# Editing a minibinder against a DinB-like protein

The starting design is a 63-residue minibinder that rests one helix and a neighboring strand against its target, a DinB-like domain-containing protein from Chloroflexota. All structures and outcomes here are computed, and none has been measured in an experiment.

Target sequence: MTSRPGDDRERLVRDLEQARNELRASFQGLSDEQLTQTGAVGEWSVKDVLSHVASWEETALPDLARLARGDTPVLASIDLYAANFDPMNAMIMSLRRNLSLPQVLRELDILRADFLAAVARLPDSVLVEGQFGRVLVQITAEHDQEHAQHILEWRKQEGL

Starting design: MAELFIYKKGDDVTLKFYDADTGIEFELDFKDAGISDYYAIRLIVYYLKDRFPDLEIYIIEED

Backbone model:
């Protein structure tokens, strides 16, 4: 099967955009009180989930920059699908819990824009099958989709 | 100044973090740590080094 130049990039960006649209739709229409209500996902509010989503993109940005320069990404030495993220997620949330809802919503948009800009600077060669740049982009889209589903399930259970 | 202490006692690992400038601190315990926990520890160190460029890391063997 032959891949055209830029086909992998275009598909990956489309997947990112679709997943982010699903995430945004998942909390559309909730009031500020509902967005900050604890217990939406485990002990987390929707605000906490969104802060967590933004923190992943922030975490990935230095390695996207490394890839753009032709440097070795640090996260490539870690099996991101095998790692136990629970302790890291707890640590990150302890650092970010004091952010206000408006700050979290701004960070969600800003860090996504930074992430997309970083992807645009990557060479096509790191986005093809088997390359770590592709893994970072795929995980980011999957992460948005996963949390979109968590929020939708909570809303269904609560009649929101 | 931020400091991360990594205490190792047999197969147990404890991370203790303190940043004097912000007062931020946390402790994470990994009982009977396996490969998935060591991946998590590497992710945590990666995250902290990016956020706290002057981070000092100390590895301490306890017994």
């Amino acid at each position: 099967m032959t891949s055209r130049p830029g086909d992998d990039r275009e598909r990956l960006v489309r997947d990112l955009e679709q997943a982010r649209n699903e995430l945004r739709a998942s909390f559309q229409g909730l009031s500020d009180e509902q967005l900050t209500q604890t217990g939406a996902v485990g002990e987390w509010s929707v605000k906490d989930v969104l802060s967590h989503v933004a923190s992943w993109e922030e975490t990935a940005l230095p390695d996207l920059a490394r890839l753009a320069r032709g440097d070795t990404p640090v996260l490539a030495s870690i099996d991101l699908y095998a790692a136990n993220f629970d302790p890291m997620n707890a640590m990150i949330m302890s650092l970010r819990r004091n952010l206000s809802l408006p700050q979290v919503l701004r960070e969600l948009d800003i860090l996504r824009a930074d992430f997309l800009a970083a992807v645009a600077r990557l060479p096509d060669s790191v986005l093809v099958e088997g390359q770590f740049g592709r893994v970072l982009v795929q995980i980011t889209a999957e992460h948005d989709q996963e949390h979109a589903q968590h929020i939708l399930e909570w809303r269904k259970q609560e009649g929101l | 100044m931020a400091e991360l202490f990594i205490y190792k006692k047999g197969d147990d690992v404890t991370l203790k973090f303190y940043d004097a400038d912000t007062g931020i601190e946390f402790e994470l315990d990994f009982k009977d740590a396996g490969i998935s926990d060591y991946y998590a520890i590497r992710l945590i160190v990666y995250y902290l080094k990016d956020r706290f460029p002057d981070l000092e890391i100390y590895i301490i063997e306890e017994d």

The binder's helix 1 supplies most of the interface. At one end, its S36 and D37 hydrogen bond to target N84. In the middle, binder L43, I44 and Y47 cover a hydrophobic patch around target M88 and M91, and at the far end binder R51 forms a salt bridge with target E58. Alongside, strand 3 lays I24, F26, L28 and F30 against the target's P87, M91 and L95. Each step edits the best binder so far, called the incumbent.

Step 1. The helix edits I44->Y and Y47->W reduce predicted binding. Both original side chains lie against target M88 and M91, and the variant cannot be placed reliably. Two larger rings may overfill this patch, though either could be responsible.

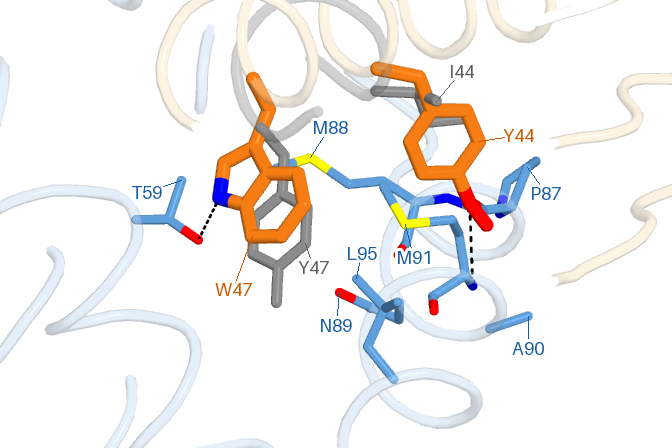
Y47->W and I44->Y near target M88 and M91, with old side chains in gray, new ones in orange and target residues in blue. Dashes in these pictures mark polar contacts in a single prediction; the description keeps to bonds found in a majority of the models.

Step 2. With Y38->Q, Y39->N, Y47->F and F52->Y, predicted binding is unchanged, so the starting design stays. Binder N39 covers less of the target loop around D79 than tyrosine does, while F47 keeps target M88, M91 and I92 and adds L95. This suggests that position 47 can do without its hydroxyl.

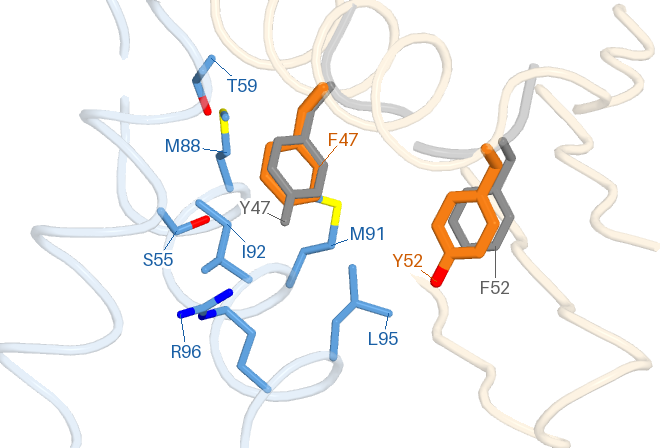
Y47->F and F52->Y with target M88, M91, I92 and L95.

Step 3. Combining I24->M, F26->L, Y39->W and L43->F leaves computed binding about level, and none is kept. The first three retain their target partners. In mid-helix, F43 reaches beyond leucine's contacts to target W56, T59, L75 and L80. There seems to be room for a ring here, although this combination gains nothing overall.

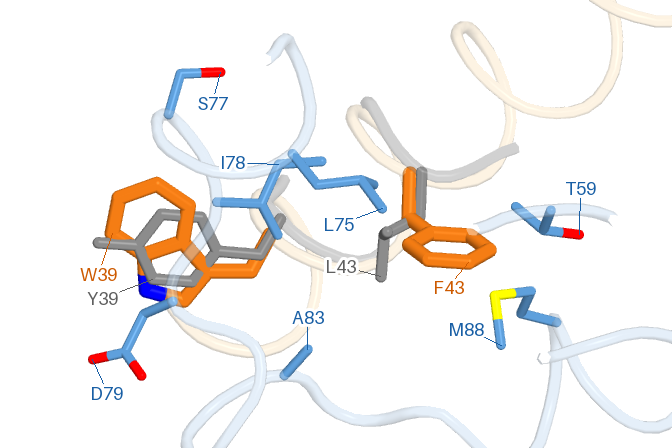
L43->F and Y39->W with target T59, L75, I78 and D79.

Step 4. F26->P on the strand and A40->L on the helix give similar predicted affinity and are set aside. Alanine only grazes the target, whereas leucine meets its F85, P87 and M88. However, the binder shifts, and its S36 loses the backbone hydrogen bond to target N84. The gains and losses plausibly cancel.

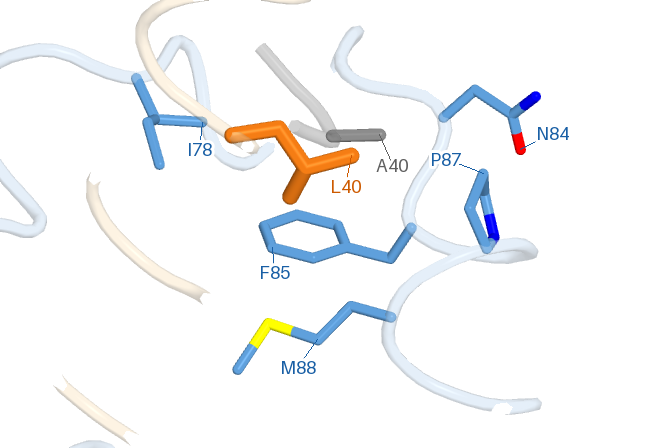
A40->L beside target F85, P87 and M88.

Step 5. The pair R42->I and Y46->L is disfavored by the calculation. In the incumbent, these helix residues hydrogen bond to target S77 and the backbone of target T59, respectively. Neither hydrocarbon side chain can do that, which may help explain why the model finds no dependable binding position.

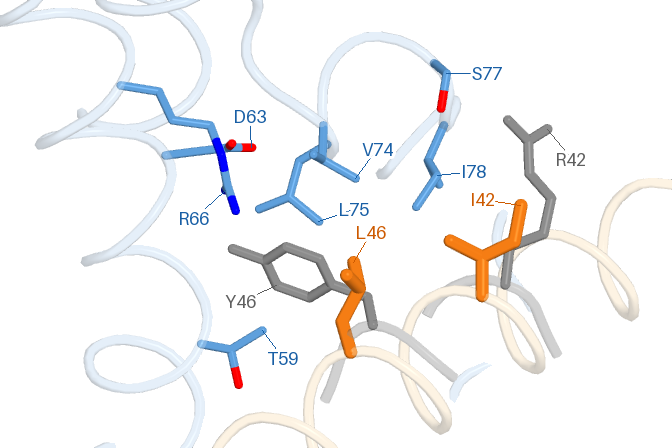
Y46->L and R42->I with target T59, D63, S77 and I78.

Step 6. After L28->F, A40->L, R42->M and L43->N, computed binding goes down. Binder L43 normally sits among target I78, F85 and M88, oily surroundings that should suit a polar asparagine poorly. With four edits and an uncertain pose, that is only one candidate explanation.

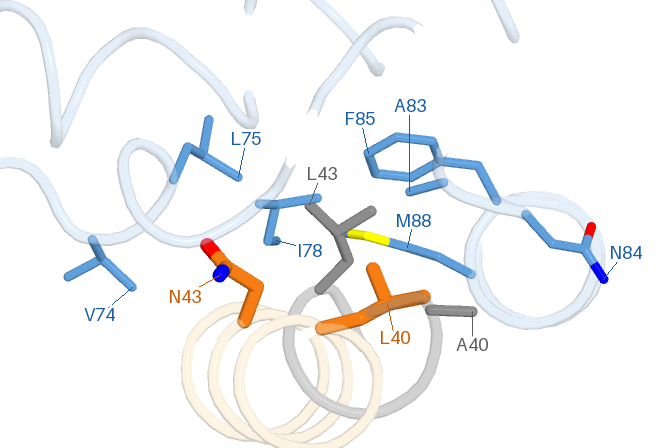
L43->N and A40->L near target I78, F85 and M88.

Step 7. L28->M, A40->L, R42->P and L43->K make the design less likely to bind, by the model. No trustworthy complex emerges. Lysine would bring a charge into leucine's hydrophobic site, and proline tends to break a helix, so either could contribute.

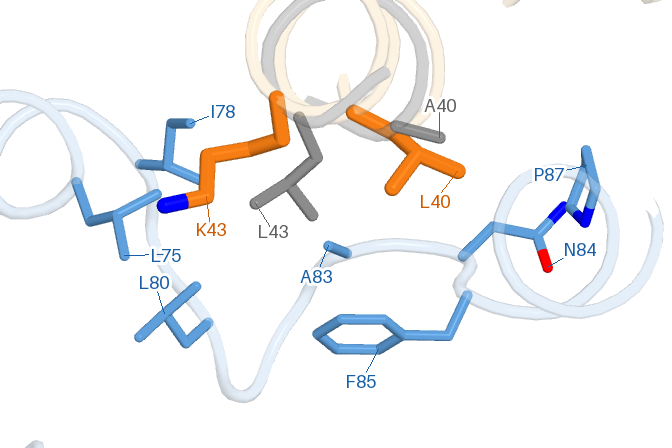
L43->K and A40->L, laid onto the earlier design's pose, near target I78, L80 and F85.

Step 8. For F30->Y, R42->K, Y46->K and Y47->R, predicted affinity is lower. The binder's two tyrosines cover target V74, L75, M88 and M91, among others. Flexible, charged chains are probably poor substitutes on that surface, but the variant's placement is too doubtful to confirm it.

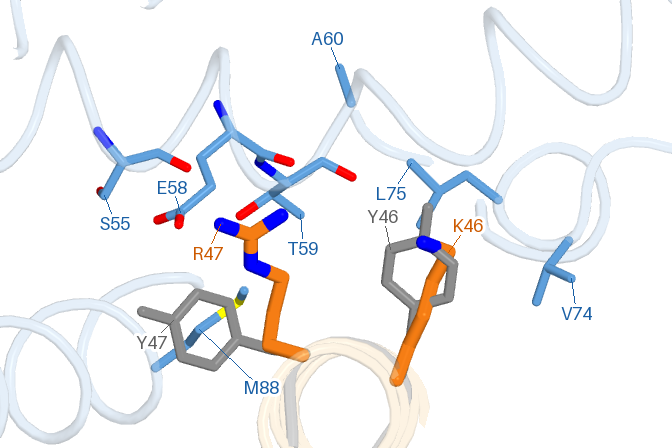
Y47->R and Y46->K, overlaid on the earlier design's pose, with target T59, V74, L75 and M88.

Step 9. L43->Y alone improves predicted binding and is carried forward. Tyrosine keeps leucine's contacts with target I78, F85 and M88 and extends to W56, T59, L75 and L80. Fuller packing is a likely reason. Yet phenylalanine reaches the same residues in step 3 without a gain, so either the hydroxyl matters or the accompanying edits there mask a benefit.

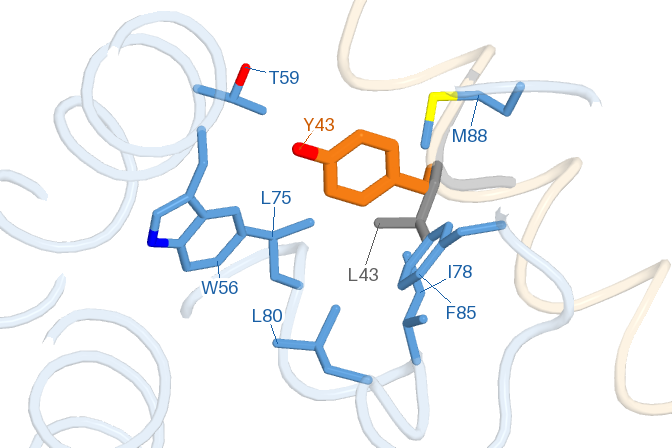
L43->Y among target W56, T59, L75, L80 and M88.

Step 10. Trimming strand 4 with I59->V makes no real difference to predicted binding. Neither side chain has lasting contact with the target, and the incumbent keeps isoleucine.

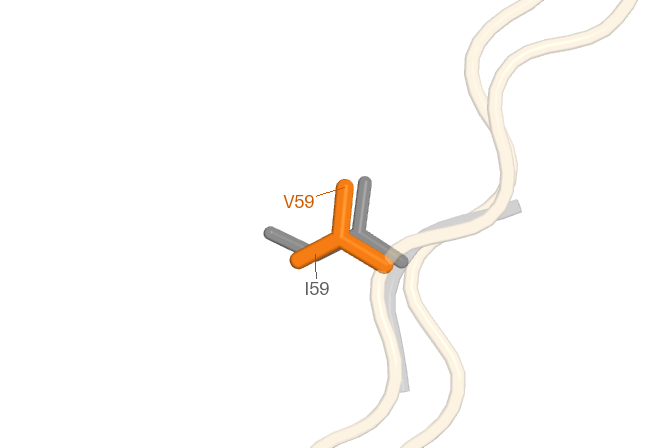
I59->V, with no target residue close enough to draw.

Step 11. D50->N and E61->D are favored by the calculation, and both join the incumbent. On the helix, D50 only brushes target E58 and P62, while N50 settles against P62. Removing a negative charge near target E58 may ease repulsion. Binder Y46 also gains hydrogen bonds to target D63. Binder position 61 makes no steady contact, but its share of the effect is not isolated.

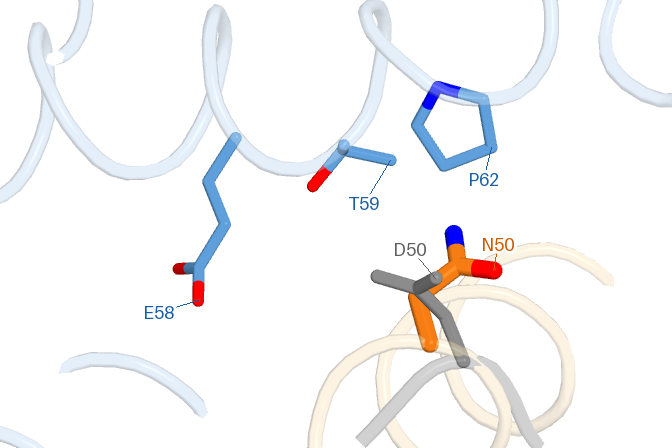
D50->N beside target E58, T59 and P62.

Step 12. With the single edit Y47->R, computed binding goes down sharply. The tyrosine lies against target T59, M91, I92 and L95, and the arginine variant has no convincing pose. This largely nonpolar site apparently needs a ring, or tolerates a positive charge badly.

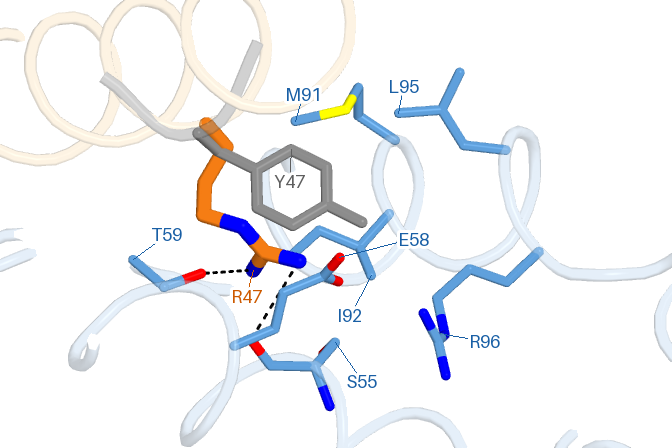
Y47->R with target T59, M91, I92 and L95.

Step 13. Four helix edits, S36->A, Y39->N, R42->A and Y47->H, give much higher predicted affinity, and all are kept. Binder A36 preserves the backbone bond to target N84, and N39 trades some of tyrosine's packing for hydrogen bonds to the backbone of target D79 and A82. A42 gives up arginine's bond to target S77 but still touches I78. H47 stays against target M91 and I92 while adding a hydrogen bond to T59. Smaller side chains with well-placed polar groups may let the helix sit more snugly. No single edit can take the credit, and N39 also appears in the neutral step 2.

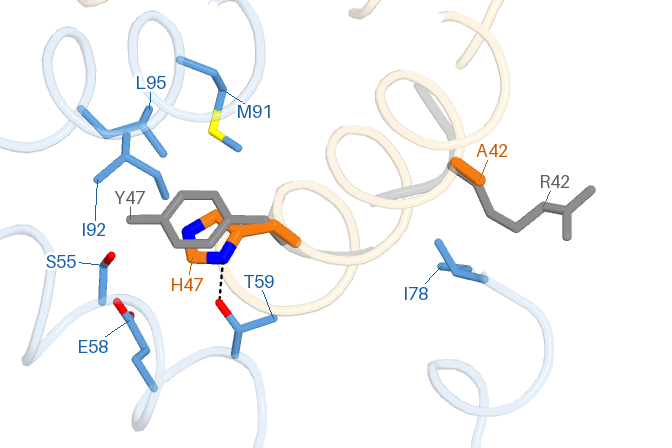
Y47->H and R42->A with target T59, I78, M91 and I92.

Step 14. Under I35->V, A42->N, R51->Y and F52->Y, predicted binding is greatly reduced. Tyrosine cannot replace binder R51's salt bridge to target E58, and asparagine puts a polar group beside target I78. Both are plausible costs, though the model cannot settle on a pose that would show them.

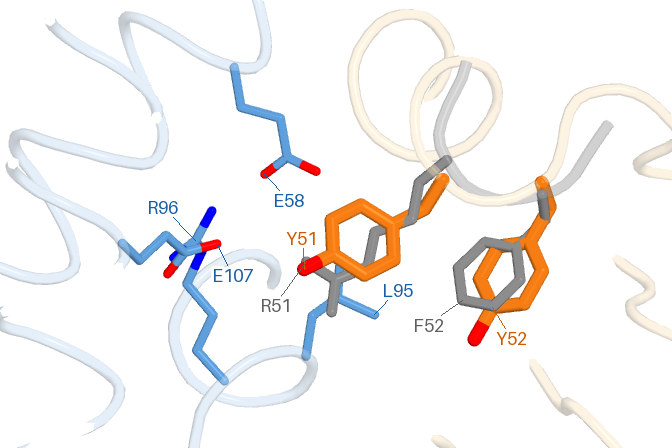
R51->Y and F52->Y, placed on the earlier design's pose, near target E58, L95 and R96.

Step 15. The loop edit D32->N leaves predicted affinity about where it is and is not adopted. Neither residue engages the target consistently, so this charge seems to matter little.

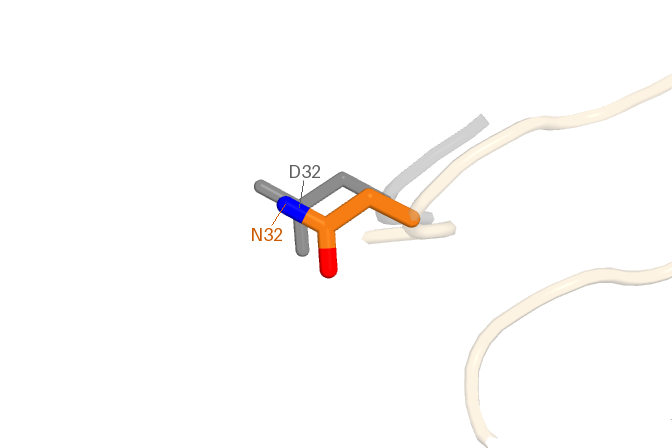
D32->N, with no target residue within drawing distance.

Step 16. The reversion Y43->L is strongly disfavored by the calculation. In this incumbent, Y43 hydrogen bonds to target T59 and contacts L75, L80, M88 and M91. Leucine still finds target I78, L80, F85 and M88, but loses T59, L75 and M91. Binder hydrogen bonds to target N84 and D79 also disappear, suggesting that the tyrosine helps seat the whole helix.

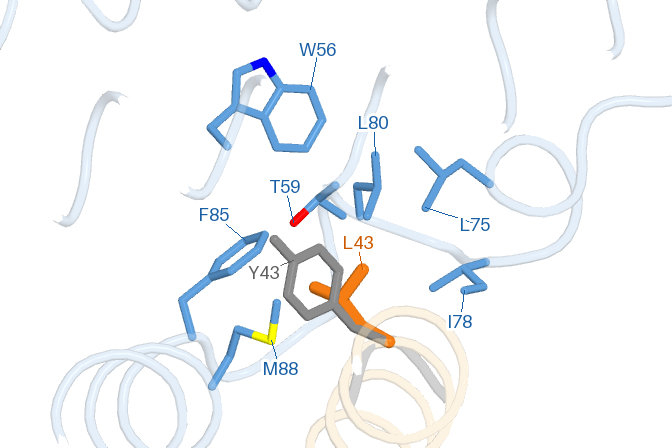
Y43->L among target T59, L75, I78, L80 and M88.

Step 17. Y46->F leaves predicted binding essentially unchanged, and tyrosine stays. Phenylalanine forfeits hydrogen bonds to target T59, D63 and R66 but keeps its ring against T59, V74 and L75. Packing may be the main contribution here, with the hydrogen bonds worth little more than those the hydroxyl would make with water.

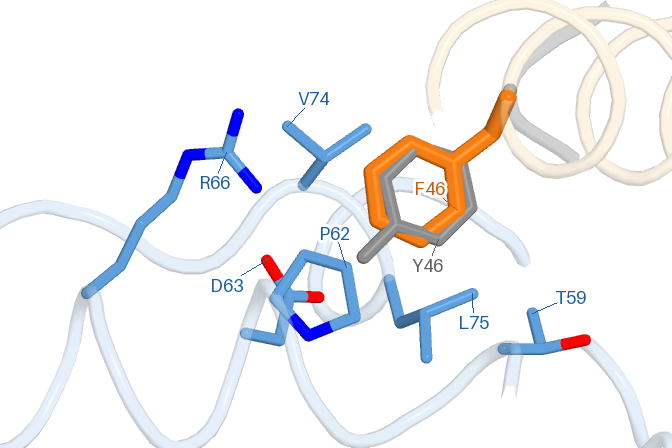
Y46->F with target T59, D63, R66, V74 and L75.

Step 18. Y38->H, early in the helix, makes the design more likely to bind, by the model, and is retained. Neither side chain holds a steady contact with the target, so the contacts do not explain the gain.

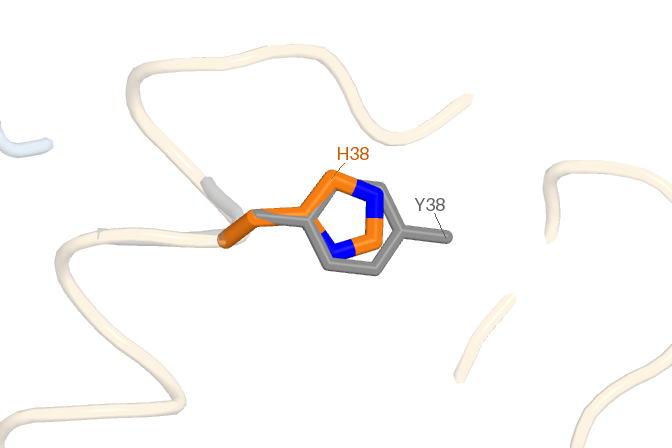
Y38->H, with no target residue near enough to show.

The best design is the incumbent after step 18, with far higher predicted affinity than the start and a confidently modelled interface. It carries S36->A, Y38->H, Y39->N, R42->A, L43->Y, Y47->H, D50->N and E61->D.

Final design: MAELFIYKKGDDVTLKFYDADTGIEFELDFKDAGIADHNAIAYIVYHLKNRFPDLEIYIIDED

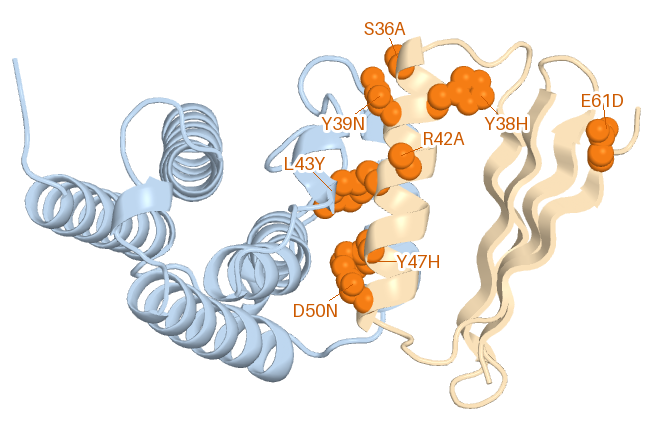
The whole final complex, with the target in pale blue, the binder in pale orange and side chains that differ from the start as orange spheres.

Against this target, the predictions favor a helix that presents rings at binder positions 43, 46 and 47. Tyrosine at 43 has the clearest support, spanning the hydrophobic site around target L75, L80 and M88 while hydrogen bonding to T59. Position 46 accepts tyrosine or phenylalanine. Position 47 suits a modest ring against target M91 and I92, with histidine also able to bond to T59.

Around that core, the favored binder has small residues at 36, 40 and 42, asparagine at 39 for the target's loop backbone, a neutral residue at 50, and arginine at 51 facing target E58. Hydrophobic residues on strand 3 and at 44 cover target P87, M91 and L95. These preferences are less certain because they come from grouped edits, while histidine at 38 is favored on its own for no evident reason. The calculations argue most directly against arginine at 47 and a return to leucine at 43. More tentatively, they disfavor asparagine or lysine at 43, losing the ring at 46, enlarging 44 and 47 together, and proline within the helix.